# Mutational analysis of a minibinder against FliW

The starting design was a 65-residue minibinder modelled against the flagellar assembly factor FliW from *Paenibacillus*.

Target sequence: MIHQALQNMRIDLANSIIGFEHLKYFKLEGINEESPYAMLNSDEDEGIGFVVVSPFDTYPEYEFRINDEVLENLNIKQPEDVAVYSIVTVKQPFSKSTMNLVAPIVINVSRGEGRQVILNHTDYKINAELFPLRNGEEKTC

Starting design: QILSAKIYSKDDRLYIEVGGKPFEYEEFKDPDARILILLFFKRFKRQGLYTKEMEEFYEKILRLQ

Structure prediction before any mutation:
Amino acid sequence: MIHQALQNMRIDLANSIIGFEHLKYFKLEGINEESPYAMLNSDEDEGIGFVVVSPFDTYPEYEFRINDEVLENLNIKQPEDVAVYSIVTVKQPFSKSTMNLVAPIVINVSRGEGRQVILNHTDYKINAELFPLRNGEEKTC
Amino acid sequence: QILSAKIYSKDDRLYIEVGGKPFEYEEFKDPDARILILLFFKRFKRQGLYTKEMEEFYEKILRLQ
Repeated sequence: MIHQALQNMRIDLANSIIGFEHLKYFKLEGINEESPYAMLNSDEDEGIGFVVVSPFDTYPEYEFRINDEVLENLNIKQPEDVAVYSIVTVKQPFSKSTMNLVAPIVINVSRGEGRQVILNHTDYKINAELFPLRNGEEKTC
Repeated sequence: QILSAKIYSKDDRLYIEVGGKPFEYEEFKDPDARILILLFFKRFKRQGLYTKEMEEFYEKILRLQ
């Protein structure tokens, strides 16, 4: 689910969004309290936003280590400080859409500061299925 | 991703283009596909960019079974 502390908070992503490094400030807008989906909207360019999803609802075993530099830069001291989102690649039909598990966005929920990070040495996919149960019987990250 | 939506008719079928991709009205019978409409229209409502045409499209979606 989208972390409620982030609703309508300005999030400083430190120019870390790949391909959009000219954009620094964003806001998350969820559908409701129960949905893992949100729009990550640029505060600096009203035409730019990303569909994002909390990856743990689709892939409960998704996990990764946040490196020490990022932990320090974001002032992350414990797991509950962090919210994680994956950018969705929207496809037609929508059931074939994918989510990026290699480059999650990590956010300190109390500070509104975050970064898109690239996971090294992972078997996760840039194009993980958003609806794996509809596209097969077995989930694959 | 570009935050845009455009509603149009082609060959007597109703479509919405969201994020540069076209979706036929009847695809929103699938509740997962409605995620797109909920996200884009909520953003447009908050920004004052929500049109009567978008509202009519949303109301039609709600009648799908």

The binder's second helix lay across the target. Its Ile35, Leu36, Leu38, Leu39 and Phe40 covered a largely hydrophobic surface that included target Ile31, Tyr37, Met39, Val90 and Phe94. Salt bridges flanked this patch, joining binder Asp30 and Asp32 to target Arg134, and binder Arg46 to target Glu29. The binder's N-terminal loop paired with the backbone of target Gly47 and Gly49, while its third strand met the target loop around Lys91.

All structures and binding outcomes described here were predicted, and none rests on an experimental measurement.

## 1. Asp32Val + Ala33Val + Gln47Asn

Computed binding fell sharply with Asp32Val + Ala33Val + Gln47Asn, all in the second helix. The variant could not be placed reliably on the target. Valine could not preserve the salt bridge from Asp32 to target Arg134, a plausible cause because the other two positions had been marginal to the interface.

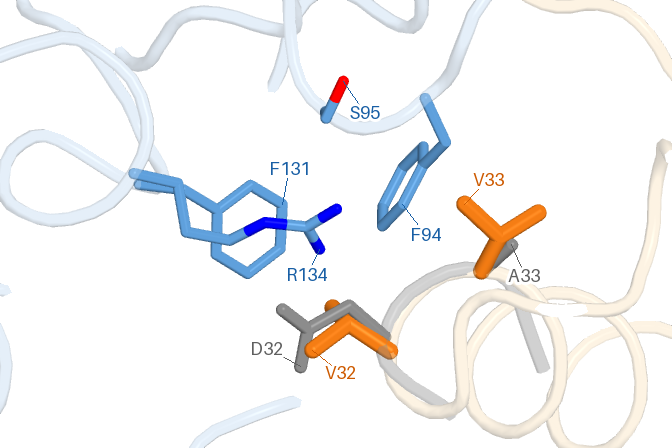
Asp32Val and Ala33Val overlaid on the earlier pose near target Phe94, Phe131 and Arg134, with old side chains gray, new ones orange and target residues blue. Throughout, dashed lines are the polar contacts of just the one model drawn; some don't hold up in repeat predictions, and the text doesn't count them.

## 2. Asp32Trp + Lys42Asn + Gln47Ile

The Asp32Trp + Lys42Asn + Gln47Ile variant was also expected to be a much weaker binder. It gave up both the charge facing target Arg134 and the lysine that had hydrogen-bonded to the backbone of target Gly30. No trustworthy model of the complex emerged, so its new contacts remained unknown.

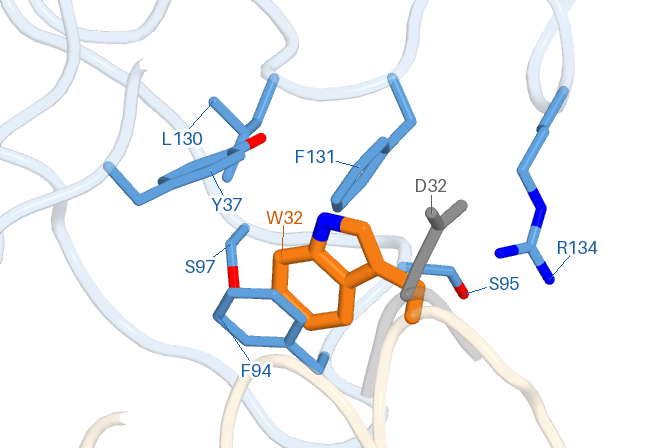
Asp32Trp superimposed on the earlier pose, among target Tyr37, Phe94, Phe131 and Arg134.

## 3. Ala33Leu

Ala33Leu lowered computed binding. The leucine packed against target Phe94, which alanine had only grazed, but the binder's N-terminal loop lost hydrogen bonds to the backbone of target Val51 and Val88 and contact with target Met39. The extra bulk may have shifted the binder, trading distant contacts for local ones.

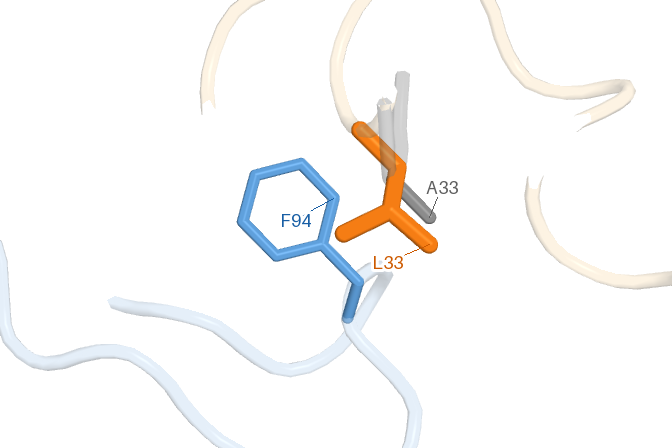
Ala33Leu beside target Phe94.

## 4. Ala33Leu + Leu36Ile + Arg43Gln

With Ala33Leu + Leu36Ile + Arg43Gln, computed binding again went down. Binder Ile36 exchanged target Val90 for Tyr37, and binder Gln43 hydrogen-bonded to target Asn41 and the Glu46 backbone. The N-terminal losses of round 3 recurred, suggesting that the shared leucine, again against target Phe94, contributed.

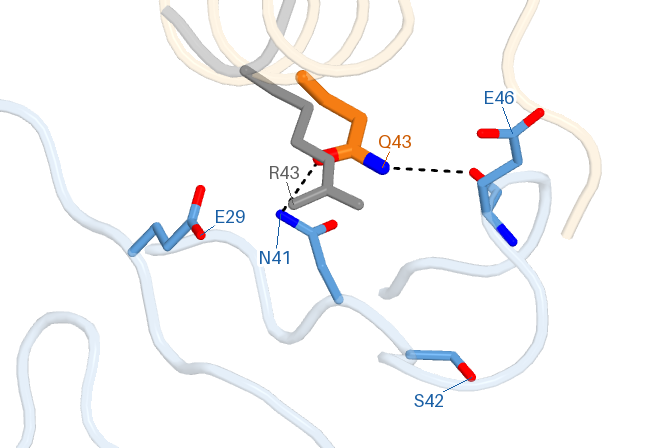
Arg43Gln with target Glu29, Asn41, Ser42 and Glu46.

## 5. Lys21Val + Ile35Asp + Arg46Lys

Computed binding went up with Lys21Val + Ile35Asp + Arg46Lys. Valine, well suited to the binder's third strand, kept contact with target Val90 and Lys91 and added Gln92. Binder Asp35 left target Phe94, lay against Ile31 and Tyr37, and hydrogen-bonded to target Ser35, suggesting that this edge accommodated a polar group. Binder Lys46 preserved the salt bridge to target Glu29, and binder Asp32 gained a hydrogen bond to target Tyr37.

No single mutation could be credited. All three were carried forward in the best design so far.

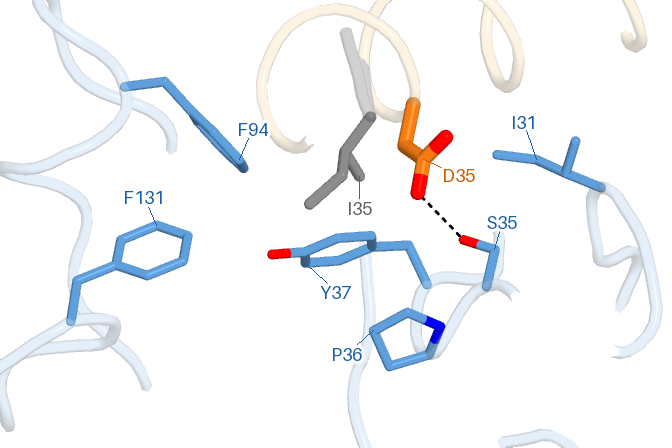
Ile35Asp near target Ile31, Ser35, Tyr37 and Phe94.

## 6. Leu3Met + Pro22Gln + Asp32Asn

Relative to that design, Leu3Met + Pro22Gln + Asp32Asn greatly reduced computed binding. Binder Leu3 had nestled against target Met39 and Gly47 to Gly49, whereas methionine found no stable partner. Binder Gln22 rested on target Gln92, but the salt bridges to target Arg134 disappeared. Either loss could have contributed.

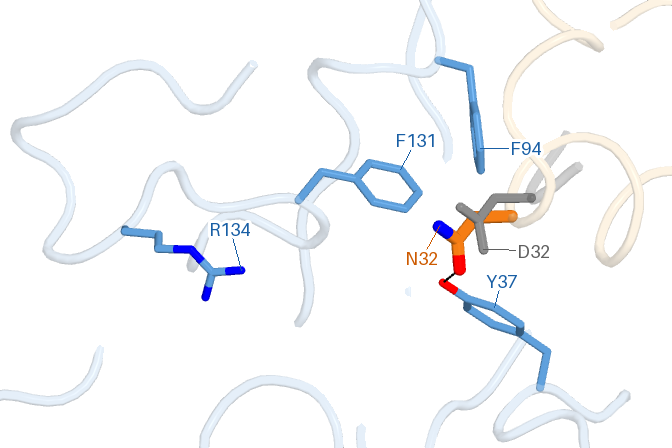
Asp32Asn among target Tyr37, Phe94, Phe131 and Arg134.

## 7. Leu3Trp

Leu3Trp was expected to give a far weaker binder. Tryptophan touched target Gly49 and hydrogen-bonded to its backbone, but forfeited leucine's broader packing and the backbone pairing with target Gly47. The indole was probably too large for this site.

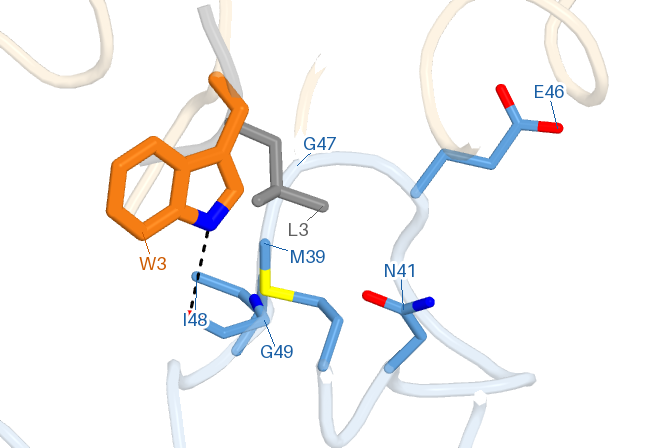
Leu3Trp near target Met39, Gly47, Ile48 and Gly49.

## 8. Phe23Tyr

Phe23Tyr, in the third strand, sent computed binding steeply down. Phenylalanine had packed against target Val90, Lys91, Gln92 and Phe94. Tyrosine gained a hydrogen bond to the Lys91 backbone but no longer packed against Val90 or Lys91. Accommodating the hydroxyl apparently cost more than the new bond returned.

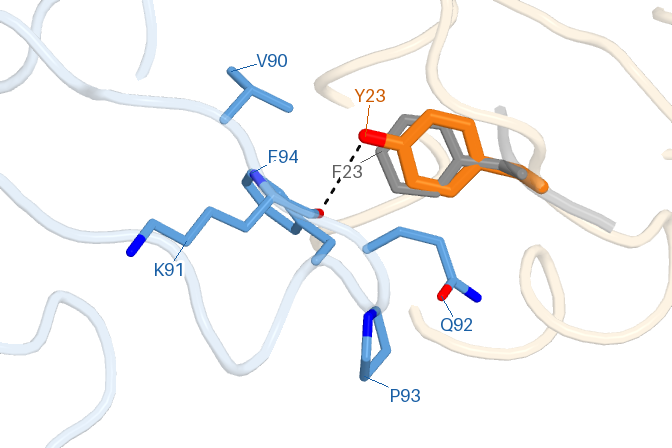
Phe23Tyr beside target residues Val90 to Phe94.

## 9. Glu27Tyr

A large fall in computed binding followed Glu27Tyr in the first helix. In the best design so far, the glutamate had touched target Pro93 and hydrogen-bonded to target Gln92 and the Phe94 backbone. An aromatic ring would probably mimic that carboxylate poorly, although the variant's placement was too uncertain to show this.

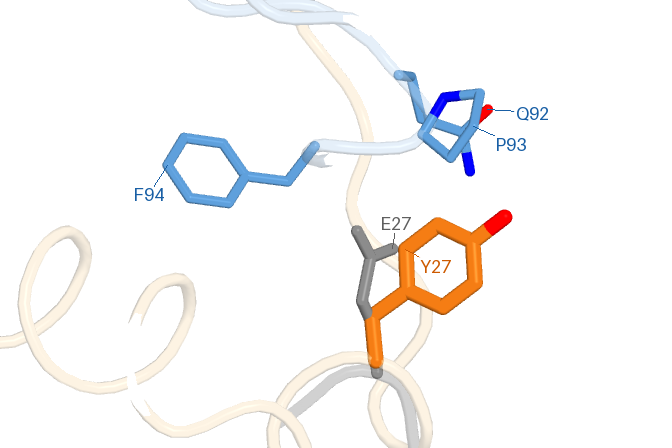
Glu27Tyr with target Gln92, Pro93 and Phe94.

## 10. Arg43Gln

On its own, Arg43Gln was expected to make the binder much weaker. Glutamine retained the packing and hydrogen bond with target Asn41 but lacked arginine's bond to the backbone of target Glu46. This modest change hardly explained so large an effect. Removing a positive charge near acidic target residues may also have mattered.

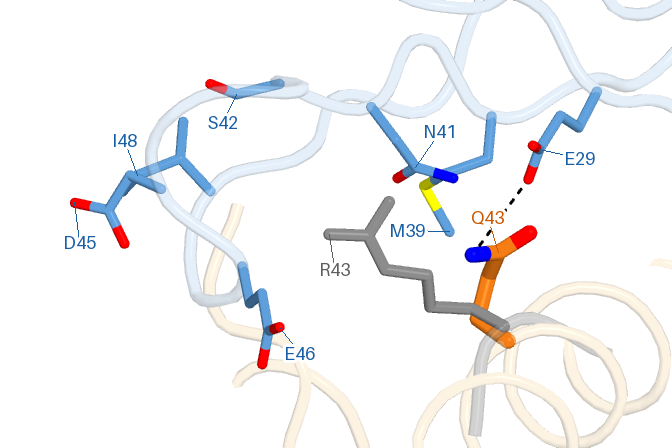
Arg43Gln near target Glu29, Asn41, Asp45 and Glu46.

## 11. Asp32Asn

Computed binding dropped heavily with Asp32Asn alone. The amide kept the hydrogen bond to target Tyr37 and the surrounding aromatic contacts, yet neither it nor binder Asp30 formed a salt bridge with target Arg134. Binder Phe23 also lost some packing. Because asparagine closely matches aspartate in shape, the result pointed to charge as the important property.

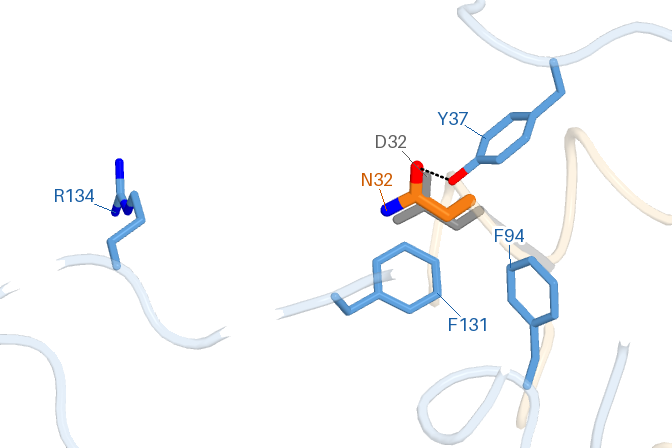
Asp32Asn shown with target Tyr37, Phe94, Phe131 and Arg134.

## 12. Gln1Asn + Glu27Gln + Lys46Arg

Gln1Asn + Glu27Gln + Lys46Arg yielded a design expected to be a weaker binder. Binder Asn1 lost the backbone pairing with target Gly49, and binder Gln27 touched target Pro93 without glutamate's hydrogen bonds. The restored arginine still bridged to target Glu29, making the other mutations the likelier causes.

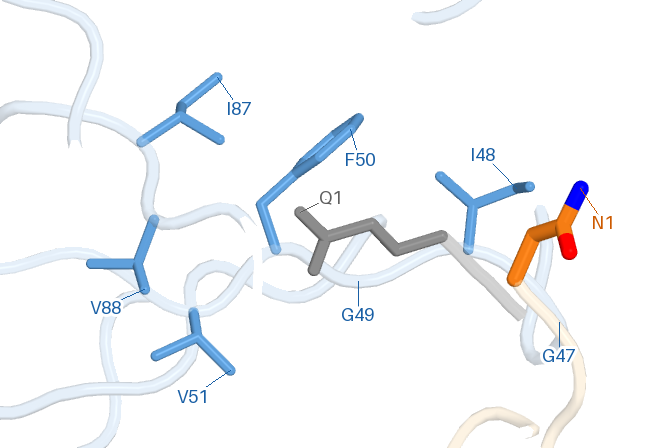
Gln1Asn near target Gly47 to Val51 and Val88.

## 13. Leu3Thr

Computed binding declined with Leu3Thr. Threonine merely brushed target Gly47, losing leucine's backbone hydrogen bond and its packing around target Met39 and Ile48. A short, polar side chain seemed unable to hold the N-terminal loop in place.

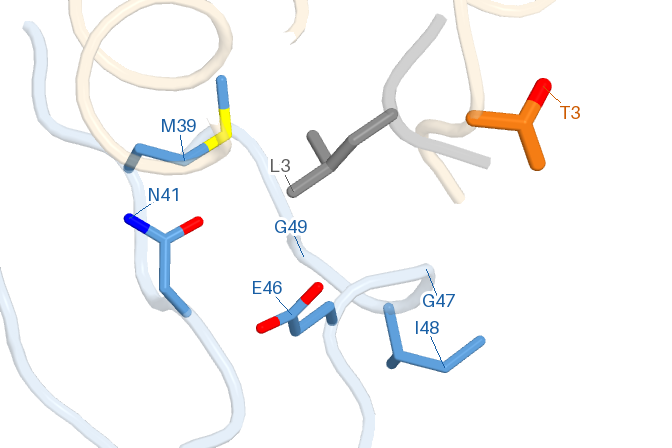
Leu3Thr beside target Met39 and Gly47 to Gly49.

## 14. Val21Ile + Glu27Arg + Asp32Glu

A much weaker binder was predicted for Val21Ile + Glu27Arg + Asp32Glu. No dependable binding geometry was obtained, so contacts could not explain the result. Charge reversal beside target Gln92 and a longer acid facing target Arg134 were both possible liabilities.

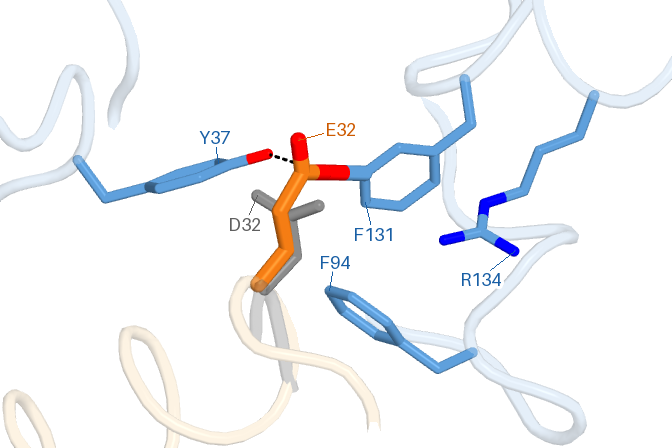
Asp32Glu with target Tyr37, Phe94, Phe131 and Arg134.

## 15. Leu3Phe

Leu3Phe brought computed binding down. Despite its hydrophobicity, phenylalanine made no persistent contact with the target, and the backbone bond to target Gly47 was lost. Together with the tryptophan and threonine variants, this suggested that the site selected for leucine's size and shape.

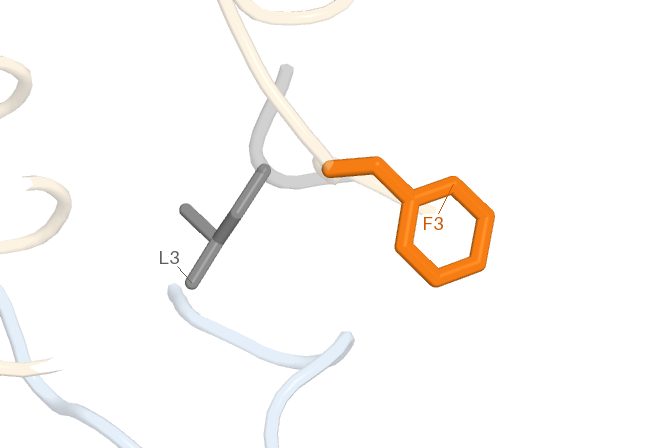
Leu3Phe with the old binder overlaid on the new pose and no target residue near enough to draw.

## 16. Asp30Tyr

With Asp30Tyr, in the loop before the second helix, computed binding went far down. The salt bridge to target Arg134 vanished, and tyrosine established no lasting contact in its place. Binder Leu3 and Phe23 also lost packing, consistent with this charge pair helping to orient the whole binder.

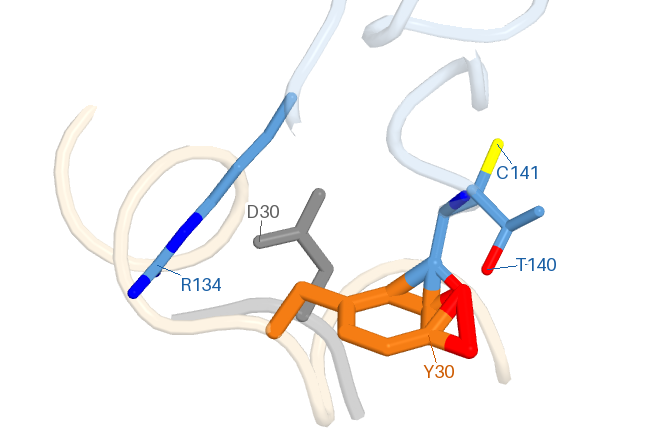
Asp30Tyr near target Arg134, Thr140 and Cys141.

## 17. Asp32Val + Leu38Val + Leu39Met

Asp32Val + Leu38Val + Leu39Met cut computed binding severely. Binder Val32 retained its aromatic neighbours but could bond to neither target Tyr37 nor Arg134. Binder Val38 no longer reached target Ile31, and the new methionine exchanged target Gly30 and Tyr37 for the target's own Met39. The lost charge was a likely contributor, given round 11, but was not isolated here.

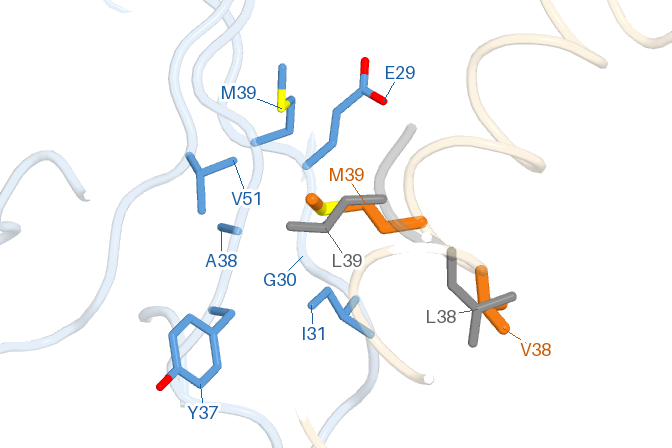
Leu39Met and Leu38Val near target Ile31, Tyr37, Ala38 and Met39.

## 18. Glu27Thr + Asp32Ser + Phe40Met

The design carrying Glu27Thr + Asp32Ser + Phe40Met was expected to bind far more weakly. Binder Thr27 touched target Phe94 without glutamate's hydrogen bonds, and binder Met40 lost the ring's contact with target Met39. Binder Ser32 still hydrogen-bonded to target Tyr37 but, like asparagine, offered no charge to target Arg134. These losses may have compounded one another.

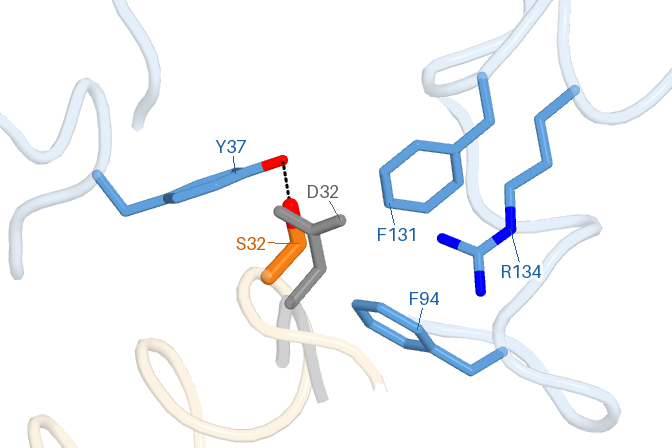
Asp32Ser among target Tyr37, Phe94, Phe131 and Arg134.

## 19. Gln1Met

Gln1Met raised computed binding and was retained. The backbone hydrogen bond to target Gly49 persisted, while packing moved from target Phe50 to Val51. A flexible, nonpolar side chain plausibly suited this hydrophobic strand better than an amide, even though binder Glu27 lost contact with target Pro93.

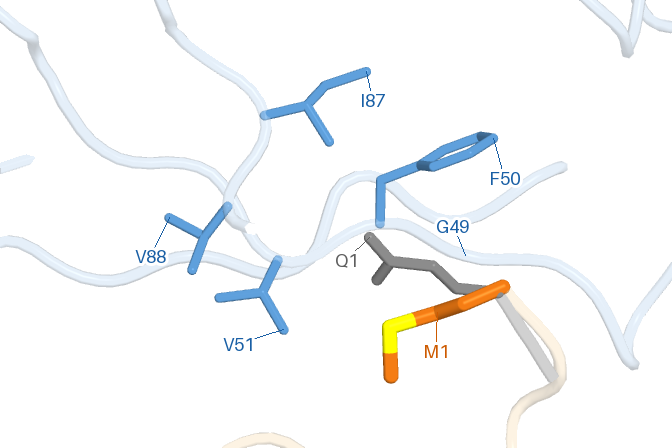
Gln1Met beside target Gly49, Phe50, Val51 and Val88.

## The resulting design and the preferences of FliW

The best design overall carried Gln1Met + Lys21Val + Ile35Asp + Arg46Lys. It was expected to be a much stronger binder than the starting design, and its interface was modelled with confidence.

Final design: MILSAKIYSKDDRLYIEVGGVPFEYEEFKDPDARDLILLFFKRFKKQGLYTKEMEEFYEKILRLQ

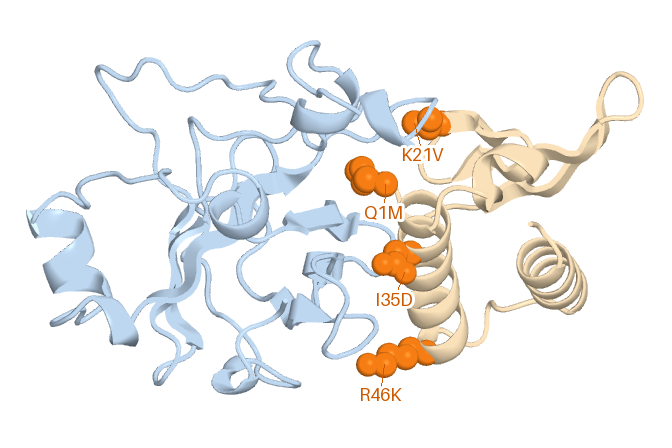
The whole final complex, with the target pale blue, the binder pale orange and side chains that differ from the start as orange spheres.

The predictions favored a hydrophobic centre bordered by specific polar contacts. Binder Leu36, Leu38, Leu39 and Phe40 covered the central target surface, although none was tested alone. The clearest shape preferences were for leucine at binder position 3, against target Met39 and Gly47 to Gly49, and phenylalanine at position 23, against target Val90 to Phe94. Methionine was preferred at position 1, beside target Val51.

Around this centre, the predictions favored aspartates at binder positions 30 and 32 facing target Arg134, glutamate at 27 beside target Gln92, and arginine at 43 beside target Asn41. Binder Val21, Asp35 and Lys46 were supported only as a group. The models argued against neutralizing the acids facing Arg134, replacing Glu27 or Arg43, resizing Leu3, adding a hydroxyl to Phe23, or enlarging Ala33 to leucine. A new local contact was often outweighed in these predictions when established packing or charge pairing was lost with it.